The target is a sensor histidine kinase from Brachyspira, possibly a single domain of the full protein. Its binding site is a patch of strands and adjoining loops, here addressed by a nanobody.

Target sequence: MLTIITDNSLFFIEKPMHIYKADINGLSINKYNLIIEDDKKYKFFILSSDCVDTIDRGYTELRDKIINKNNNNIKTDLVIDFTNYK

Starting nanobody: QVQLVESGGGLVQAGGSLRLSCAASRRTFNLVMRAWFRQAPGKEREFVAKIDYFRDETTYGDSVKGRFTISRDNAEYLVYLQMDSLKPEDTAVYYCAASNVWRDGNEPENFNYWGQGTQVTVSS

This is the structural model for those sequences.
Amino acid sequence: MLTIITDNSLFFIEKPMHIYKADINGLSINKYNLIIEDDKKYKFFILSSDCVDTIDRGYTELRDKIINKNNNNIKTDLVIDFTNYK
Amino acid sequence: QVQLVESGGGLVQAGGSLRLSCAASRRTFNLVMRAWFRQAPGKEREFVAKIDYFRDETTYGDSVKGRFTISRDNAEYLVYLQMDSLKPEDTAVYYCAASNVWRDGNEPENFNYWGQGTQVTVSS
Repeated sequence: MLTIITDNSLFFIEKPMHIYKADINGLSINKYNLIIEDDKKYKFFILSSDCVDTIDRGYTELRDKIINKNNNNIKTDLVIDFTNYK
Repeated sequence: QVQLVESGGGLVQAGGSLRLSCAASRRTFNLVMRAWFRQAPGKEREFVAKIDYFRDETTYGDSVKGRFTISRDNAEYLVYLQMDSLKPEDTAVYYCAASNVWRDGNEPENFNYWGQGTQVTVSS
């Protein structure tokens, strides 16, 4: 299970399947987005920003923490804090 | 942390029009679904209209299609429901709803933020 803390949400994602960046023009307050999709095809919008660097850094941090958990056989659930993330 | 506030409800005669507004308390959040639901006394909450920002589409309940229009303003934190050709059957409490998780479908369980509701009464 992956736990994500944001400024306005606490997400509990039991079976994350896909982590990706998406640009959503004209319909979002913020253009650039970091998204986690689960096994039910639910899409959790983890970060949204008009600054692409914020999303790129958020993606890299999330990816690296997942790789580190797997490479070091860490058995506890992963908790990632994106509060006040700029 | 997100609060939704509806306004624009009231009493209107059949055939008339009303415009409901929904304001969100925070402008930096990533609401990917915005919707209206309604509930008449003794009935279950009914889907009215939705903006799906991920698919770039709007969806309407069968009972309101062609009469109601969901829209948003340029500030992107306000959502409207334009209600035309109102009928006594449209009398209900209207709720604004939103989600920062995209889920397919129009069930109330797909939405995790709700307003307190605004009363719309259509007299014959």

Numbering runs sequentially along each chain rather than by an antibody scheme. All structures are computer models, and every effect on binding is predicted from them, not measured.

At the start, N30 and V32 in CDR1 rest on target F45, and N30 hydrogen bonds to that residue's backbone and to target S48. In CDR2, Y53 meets target L27 and F54 meets target K43. CDR3 residues 100 to 103 cover target S9, F11, Y42, K43 and F44. Each variant is compared with its parent, the best design so far, and its mutations are kept only if it becomes the new parent.

## Variant 1: V32M

The CDR1 mutation V32M is predicted to be strongly deleterious. Valine sits against target F45, whereas the methionine variant has no reliable bound pose. A short, branched side chain may fit beside this ring more easily than a long, flexible one.

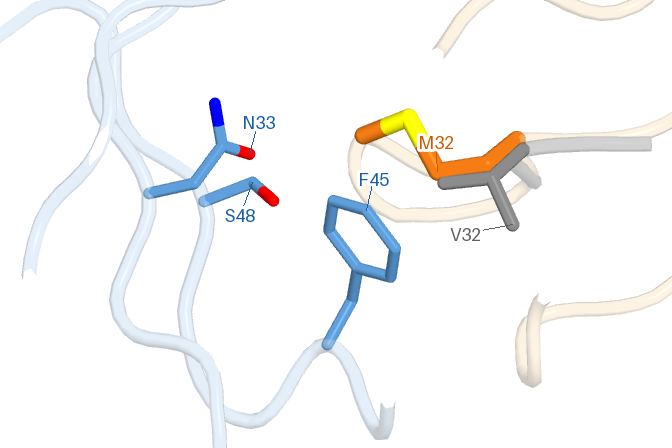
V32M near target N33, F45 and S48, with the old side chain gray, the new one orange and target residues blue. Throughout, dashed lines are the polar contacts of just the one model drawn; the text follows the consensus of the predictions, so the two can differ.

## Variant 2: N30D, F54W, W102Y

Combining N30D, F54W and W102Y gives a far poorer predicted binder. In the parent, N30 hydrogen bonds to the target F45 backbone, while F54 and W102 lie against target K43. The variant cannot be placed with confidence. Aspartate lacks asparagine's side-chain hydrogen bond donor, but either ring replacement could also be responsible.

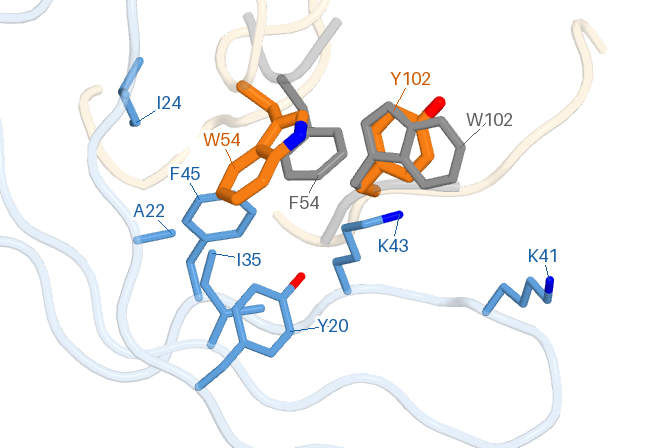
F54W and W102Y near target I24, K41, K43 and F45.

## Variant 3: F29Y, N30L, V32L

With F29Y, N30L and V32L, the nanobody is predicted to bind more weakly. F29 only grazes the target, but N30 and V32 both contact target F45. The new contacts are uncertain, although leucine clearly cannot reproduce the side-chain hydrogen bonding of asparagine.

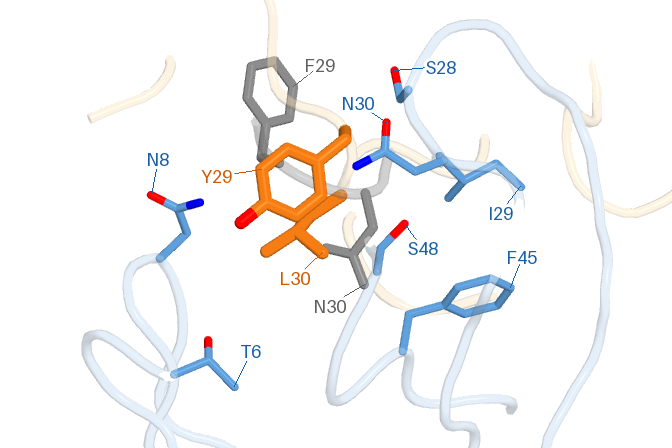
N30L and F29Y near target N8, I29, F45 and S48.

## Variant 4: N100R, R103I

The CDR3 pair N100R and R103I is predicted to be very harmful. N100 normally hydrogen bonds to target S9 and touches target F11, while R103 leans on target Y42. No dependable complex emerges, perhaps because arginine crowds the first site or isoleucine is too short for the second.

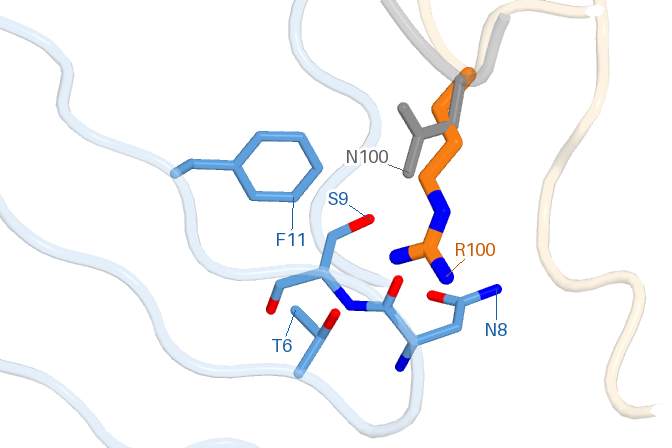
N100R overlaid on the parent's pose, near target N8, S9 and F11.

## Variant 5: Y53W, F54K

Y53W with F54K is predicted to bind much more weakly. The original rings contact target L27 and K43, respectively, and their replacements yield no trustworthy pose. A lysine beside target K43 could cause charge repulsion, and tryptophan may be too bulky at position 53.

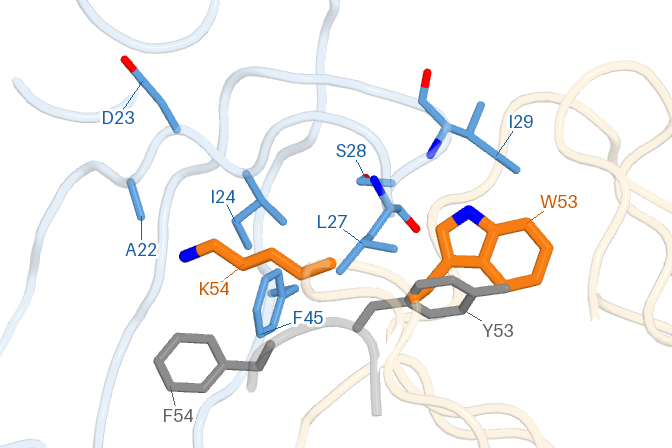
Y53W and F54K overlaid on the parent's pose, near target I24, L27 and F45.

## Variant 6: R27E, V32L

Together, R27E and V32L are predicted to be highly deleterious. R27 brushes target I29 and V32 rests on target F45, but the variant's arrangement is unresolved. The charge reversal cannot be separated from the added bulk at position 32.

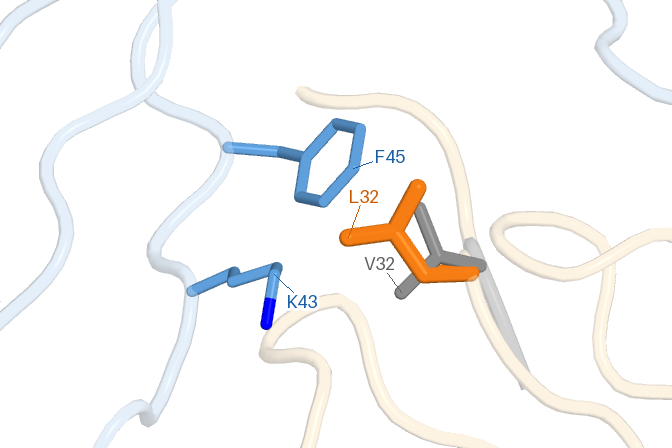
V32L overlaid on the parent's pose, near target K43 and F45.

## Variant 7: F54H, D56L

F54H and D56L make a much poorer predicted binder. In the parent, F54 lies along target K43, while D56 has no persistent partner. With no secure pose to inspect, one possibility is that polar histidine covers the lysine's hydrocarbon stem less well than phenylalanine.

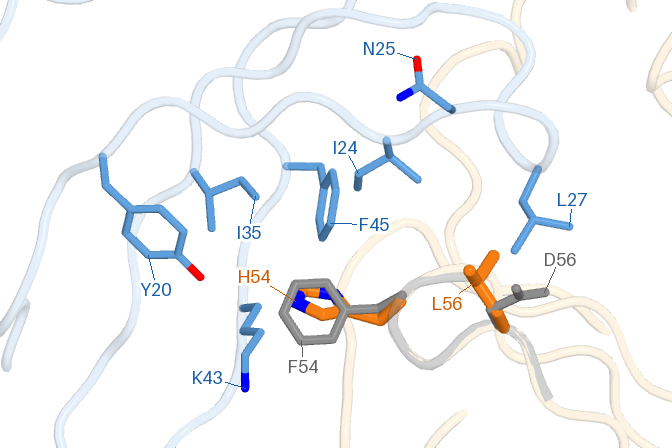
F54H and D56L overlaid on the parent's pose, near target I24, L27 and K43.

## Variant 8: F29Y

On its own, F29Y is predicted to be neutral. The ring trades glancing contacts with target N8 and I29 for equally light ones with target N30 and S48, and binder N30 loses its hydrogen bond to target S48. Neither ring appears to contribute much, and the parent is retained.

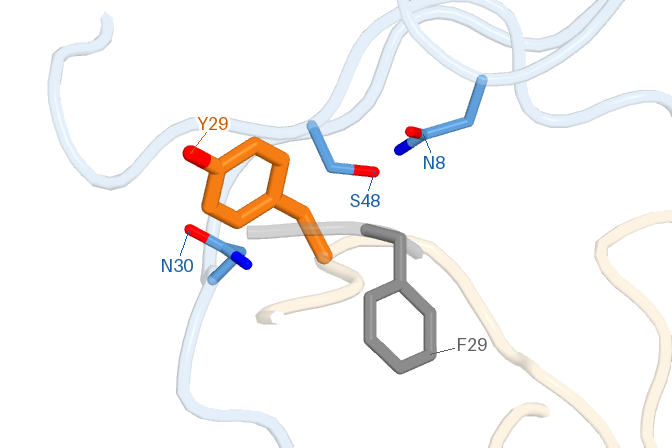
F29Y near target N8, N30 and S48.

## Variant 9: F29S, Y53G, V101I

The combination of F29S, Y53G and V101I is predicted to be beneficial. Isoleucine keeps valine's contacts with target F11 and F44, and its extra carbon may fill this aromatic patch better. S29 touches the target only lightly, and G53 gives up the tyrosine's packing against target L27.

Elsewhere, F54 gains contact with target I24, while binder N30 loses its packing on target F45 and its bond to target S48. Removing two rings may let the loops settle differently, but no single mutation can be credited. All three pass into the new parent.

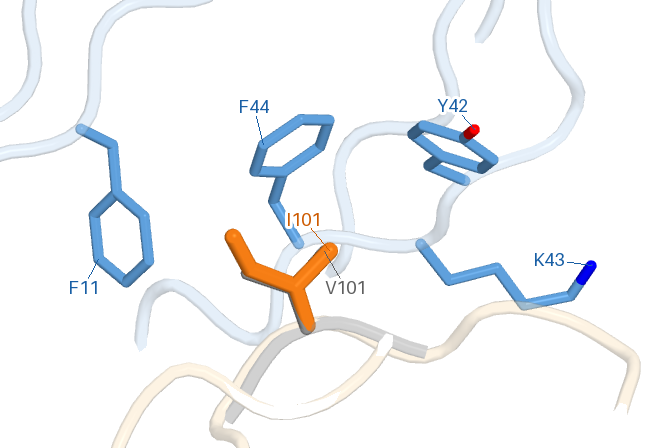
V101I near target F11, Y42, K43 and F44.

## Variant 10: I101R

I101R is predicted to be severely harmful. Isoleucine nestles against target F11 and F44, whereas arginine leaves no convincing complex. A patch that accommodates valine and isoleucine probably offers little to compensate for burying a long, charged side chain.

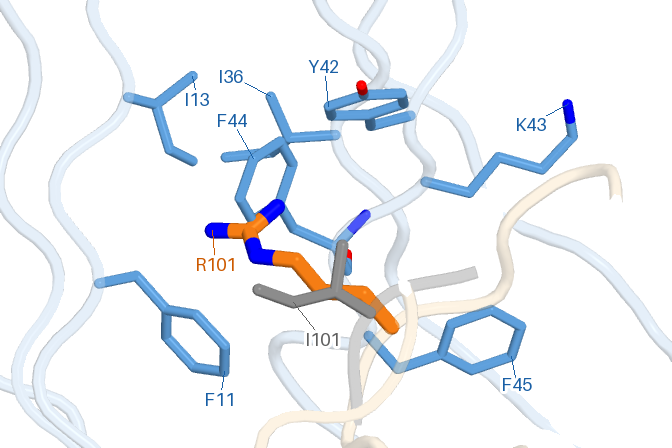
I101R overlaid on the parent's pose, near target F11, Y42 and F44.

## Variant 11: I51V, D56H, W102D

A variant carrying I51V, D56H and W102D is predicted to bind far more weakly. In this parent, I51 touches target L27, and D56 contacts target G26 and bonds to the target L27 backbone. W102 pairs backbones with target K43 and lies against it. The new pose is uncertain. Aspartate might attract that lysine, but it lacks tryptophan's broad surface, and the CDR2 changes may also matter.

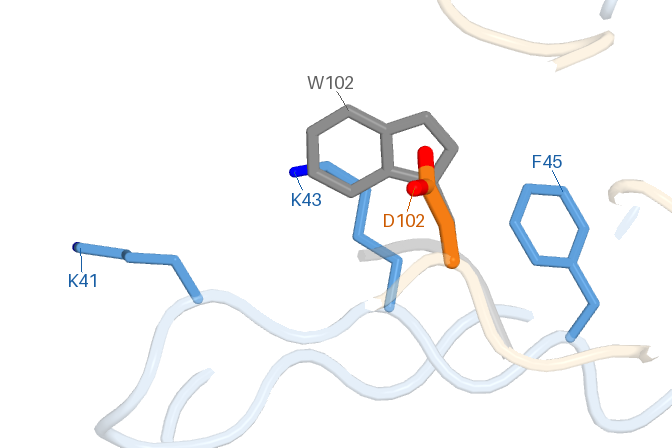
W102D near target K41, K43 and F45.

## Variant 12: T28A

With T28A in CDR1, the nanobody is predicted to bind more tightly. Threonine presses on target N8, which alanine scarcely reaches, but neighboring S29 gains packing and a backbone hydrogen bond with target S48. The smaller residue may allow the loop to seat better. This variant becomes the parent.

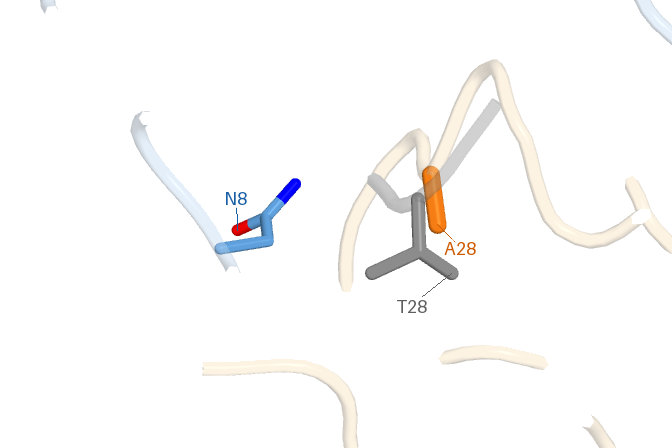
T28A beside target N8.

## Variant 13: M33L, N112R

M33L together with N112R is predicted to be helpful. Position 33 makes no lasting target contact before or after. N112 has none either, but the longer arginine hydrogen bonds to the target L10 backbone.

R27 also gains contact with target D7 and a backbone hydrogen bond with target N8, and W102 now reaches target F45. In exchange, S29 loses its packing on target S48, and Y113 its bond to the target N8 backbone. Arginine's reach is a plausible explanation, though L33 could act indirectly. Both mutations join the parent.

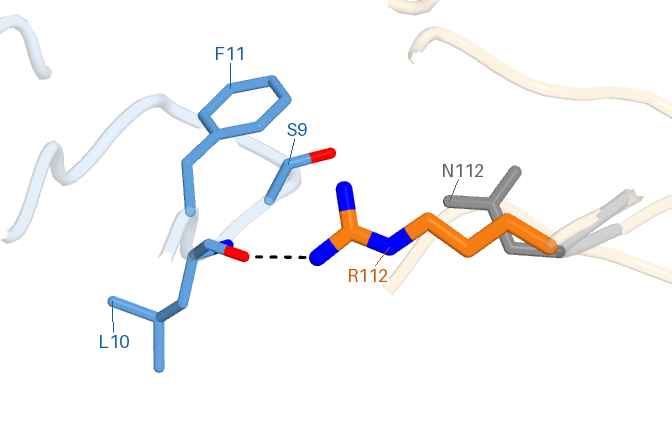
N112R near target S9, L10 and F11.

## Variant 14: A28Y, W102R, Y113N

Introducing A28Y, W102R and Y113N produces a far poorer predicted binder. In the parent, A28 skims target N8, W102 covers target K43 and F45, and Y113 bonds to target S9. The variant has no well-defined pose. Crowding at 28, like charges meeting at 102 and shorter reach at 113 are all possible causes.

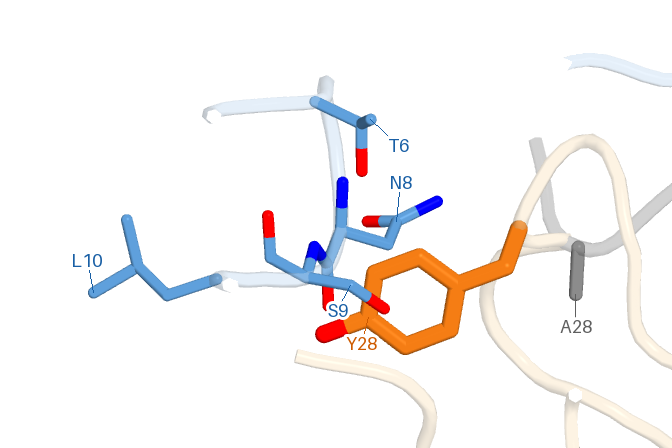
A28Y overlaid on the parent's pose, near target T6, N8, S9 and L10.

## Variant 15: G53Q, R112S

G53Q with R112S is predicted to be strongly deleterious. Unlike glycine, Q53 lies against target L27 and hydrogen bonds to target S28. However, serine loses the bond to the target L10 backbone, and R27, V32 and W102 lose contacts with target D7, I29 and F45, respectively. The local gain appears to be outweighed by losses across the interface.

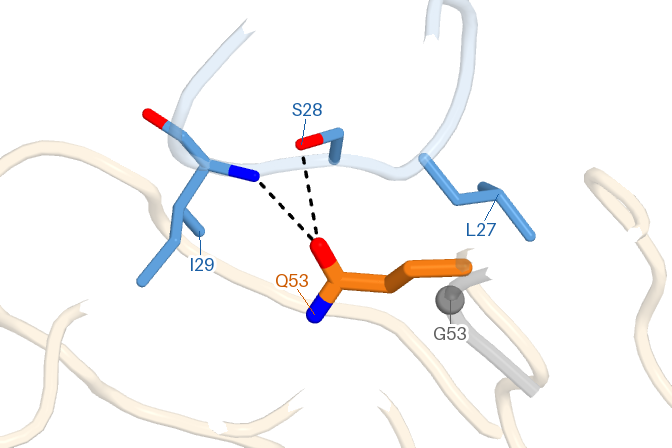
G53Q near target L27, S28 and I29.

## Variant 16: R26Q, N30I, V32I

The CDR1 mutations R26Q, N30I and V32I are predicted to be very harmful as a set. Q26 just reaches target N8, and I32 keeps valine's partners. I30 contacts target F45, L47 and S48 but forfeits the hydrogen bond to the target F45 backbone. S29 also loses its bond to target S48, while R27 and W102 part from target D7 and F45. Added hydrophobic contact seems a poor substitute for these interactions.

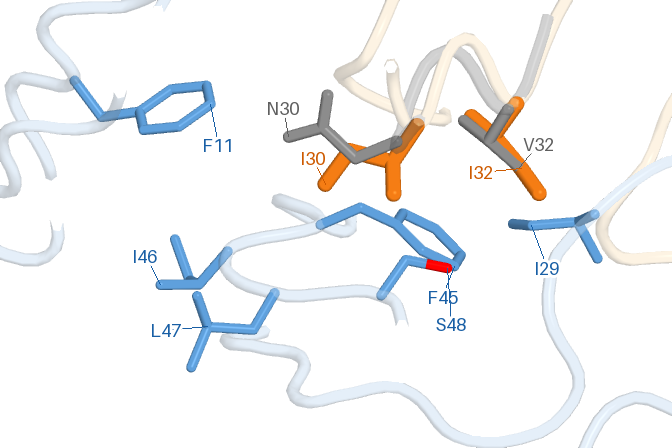
N30I and V32I near target I29, F45, L47 and S48.

## Variant 17: S29L, N30F, V32W

With S29L, N30F and V32W, the design is predicted to bind much more weakly. The parent's S29 and N30 bond to the target backbone at S48 and F45, and V32 fits against target I29 and F45. No credible pose is found, suggesting that this stretch cannot take three larger hydrophobic groups at once.

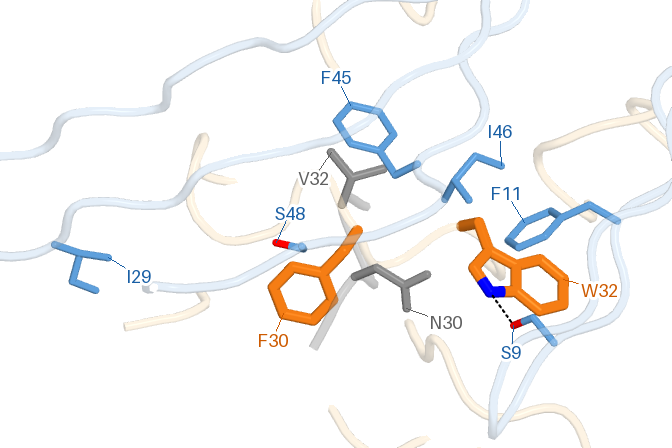
N30F and V32W near target F11, I29, F45 and S48.

## Variant 18: V32M, I51D

Pairing V32M with I51D is predicted to be highly deleterious. Methionine retains contact with target I29 and F45, while D51 loses isoleucine's faint touch on target S28. F54 gains target I24, but R27 lets go of target D7 and N8, and W102 of target F45. As with V32M alone, the longer side chain may disturb the fit, although the new charge could contribute.

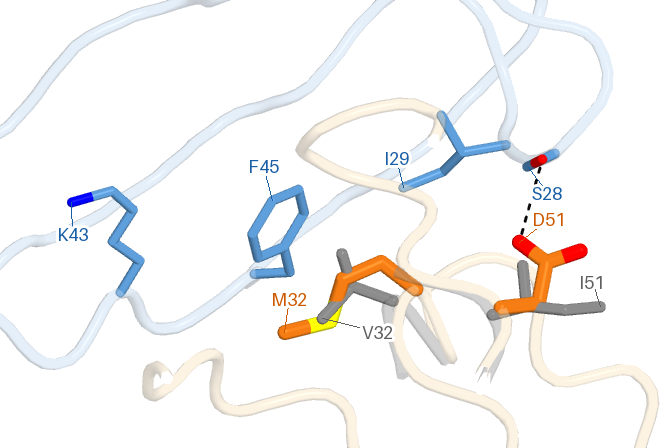
V32M and I51D near target S28, I29, K43 and F45.

## Variant 19: R103V

R103V alone yields a much poorer predicted binder. Arginine both lies against target Y42 and hydrogen bonds to it, and with valine the complex cannot be modelled reliably. This position probably needs reach and polarity that valine lacks.

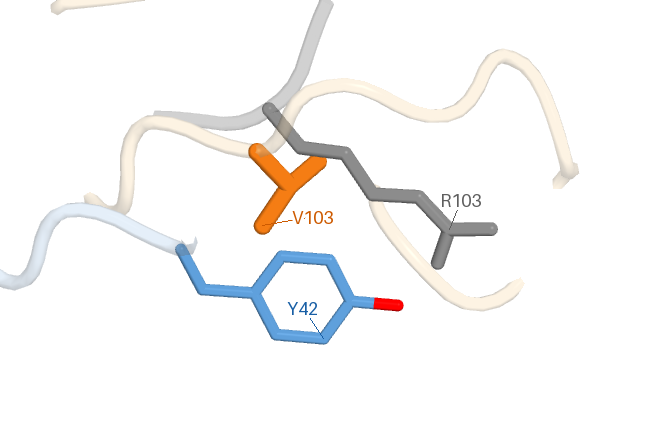
R103V beside target Y42.

## What the target favors

The best design is variant 13, which carries T28A, F29S, M33L, Y53G, V101I and N112R. It is a far better predicted binder than the starting nanobody, and its interface is modelled with moderate confidence.

Final nanobody: QVQLVESGGGLVQAGGSLRLSCAASRRASNLVLRAWFRQAPGKEREFVAKIDGFRDETTYGDSVKGRFTISRDNAEYLVYLQMDSLKPEDTAVYYCAASNIWRDGNEPENFRYWGQGTQVTVSS

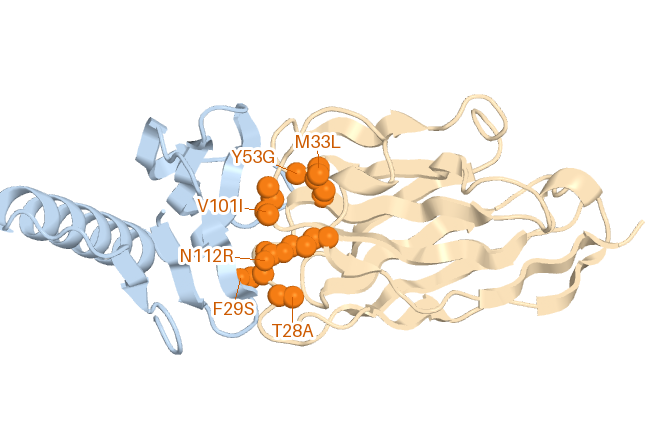
The final complex, with the target pale blue, the binder pale orange and side chains that differ from the start as orange spheres.

The predictions favor a CDR3 that matches the target's aromatic strands. It has a branched hydrophobic residue at 101 against target F11 and F44, tryptophan at 102 over target K43 and F45, and arginine at 103 on target Y42. N100, R112 and Y113 add hydrogen bonds around target S9 and L10.

In CDR1, they favor compact residues: alanine at 28, polar serine and asparagine at 29 and 30 to engage the target backbone, and valine at 32 against target I29 and F45. The favored CDR2 has glycine at 53, phenylalanine at 54 against target K43 and F45, and aspartate at 56 bonding to target S28.

Single mutations argue most directly against methionine at 32, arginine at 101 and valine at 103. The combined mutations suggest, less directly, avoiding bulky hydrophobic residues in CDR1 and charged replacements for F54 or W102.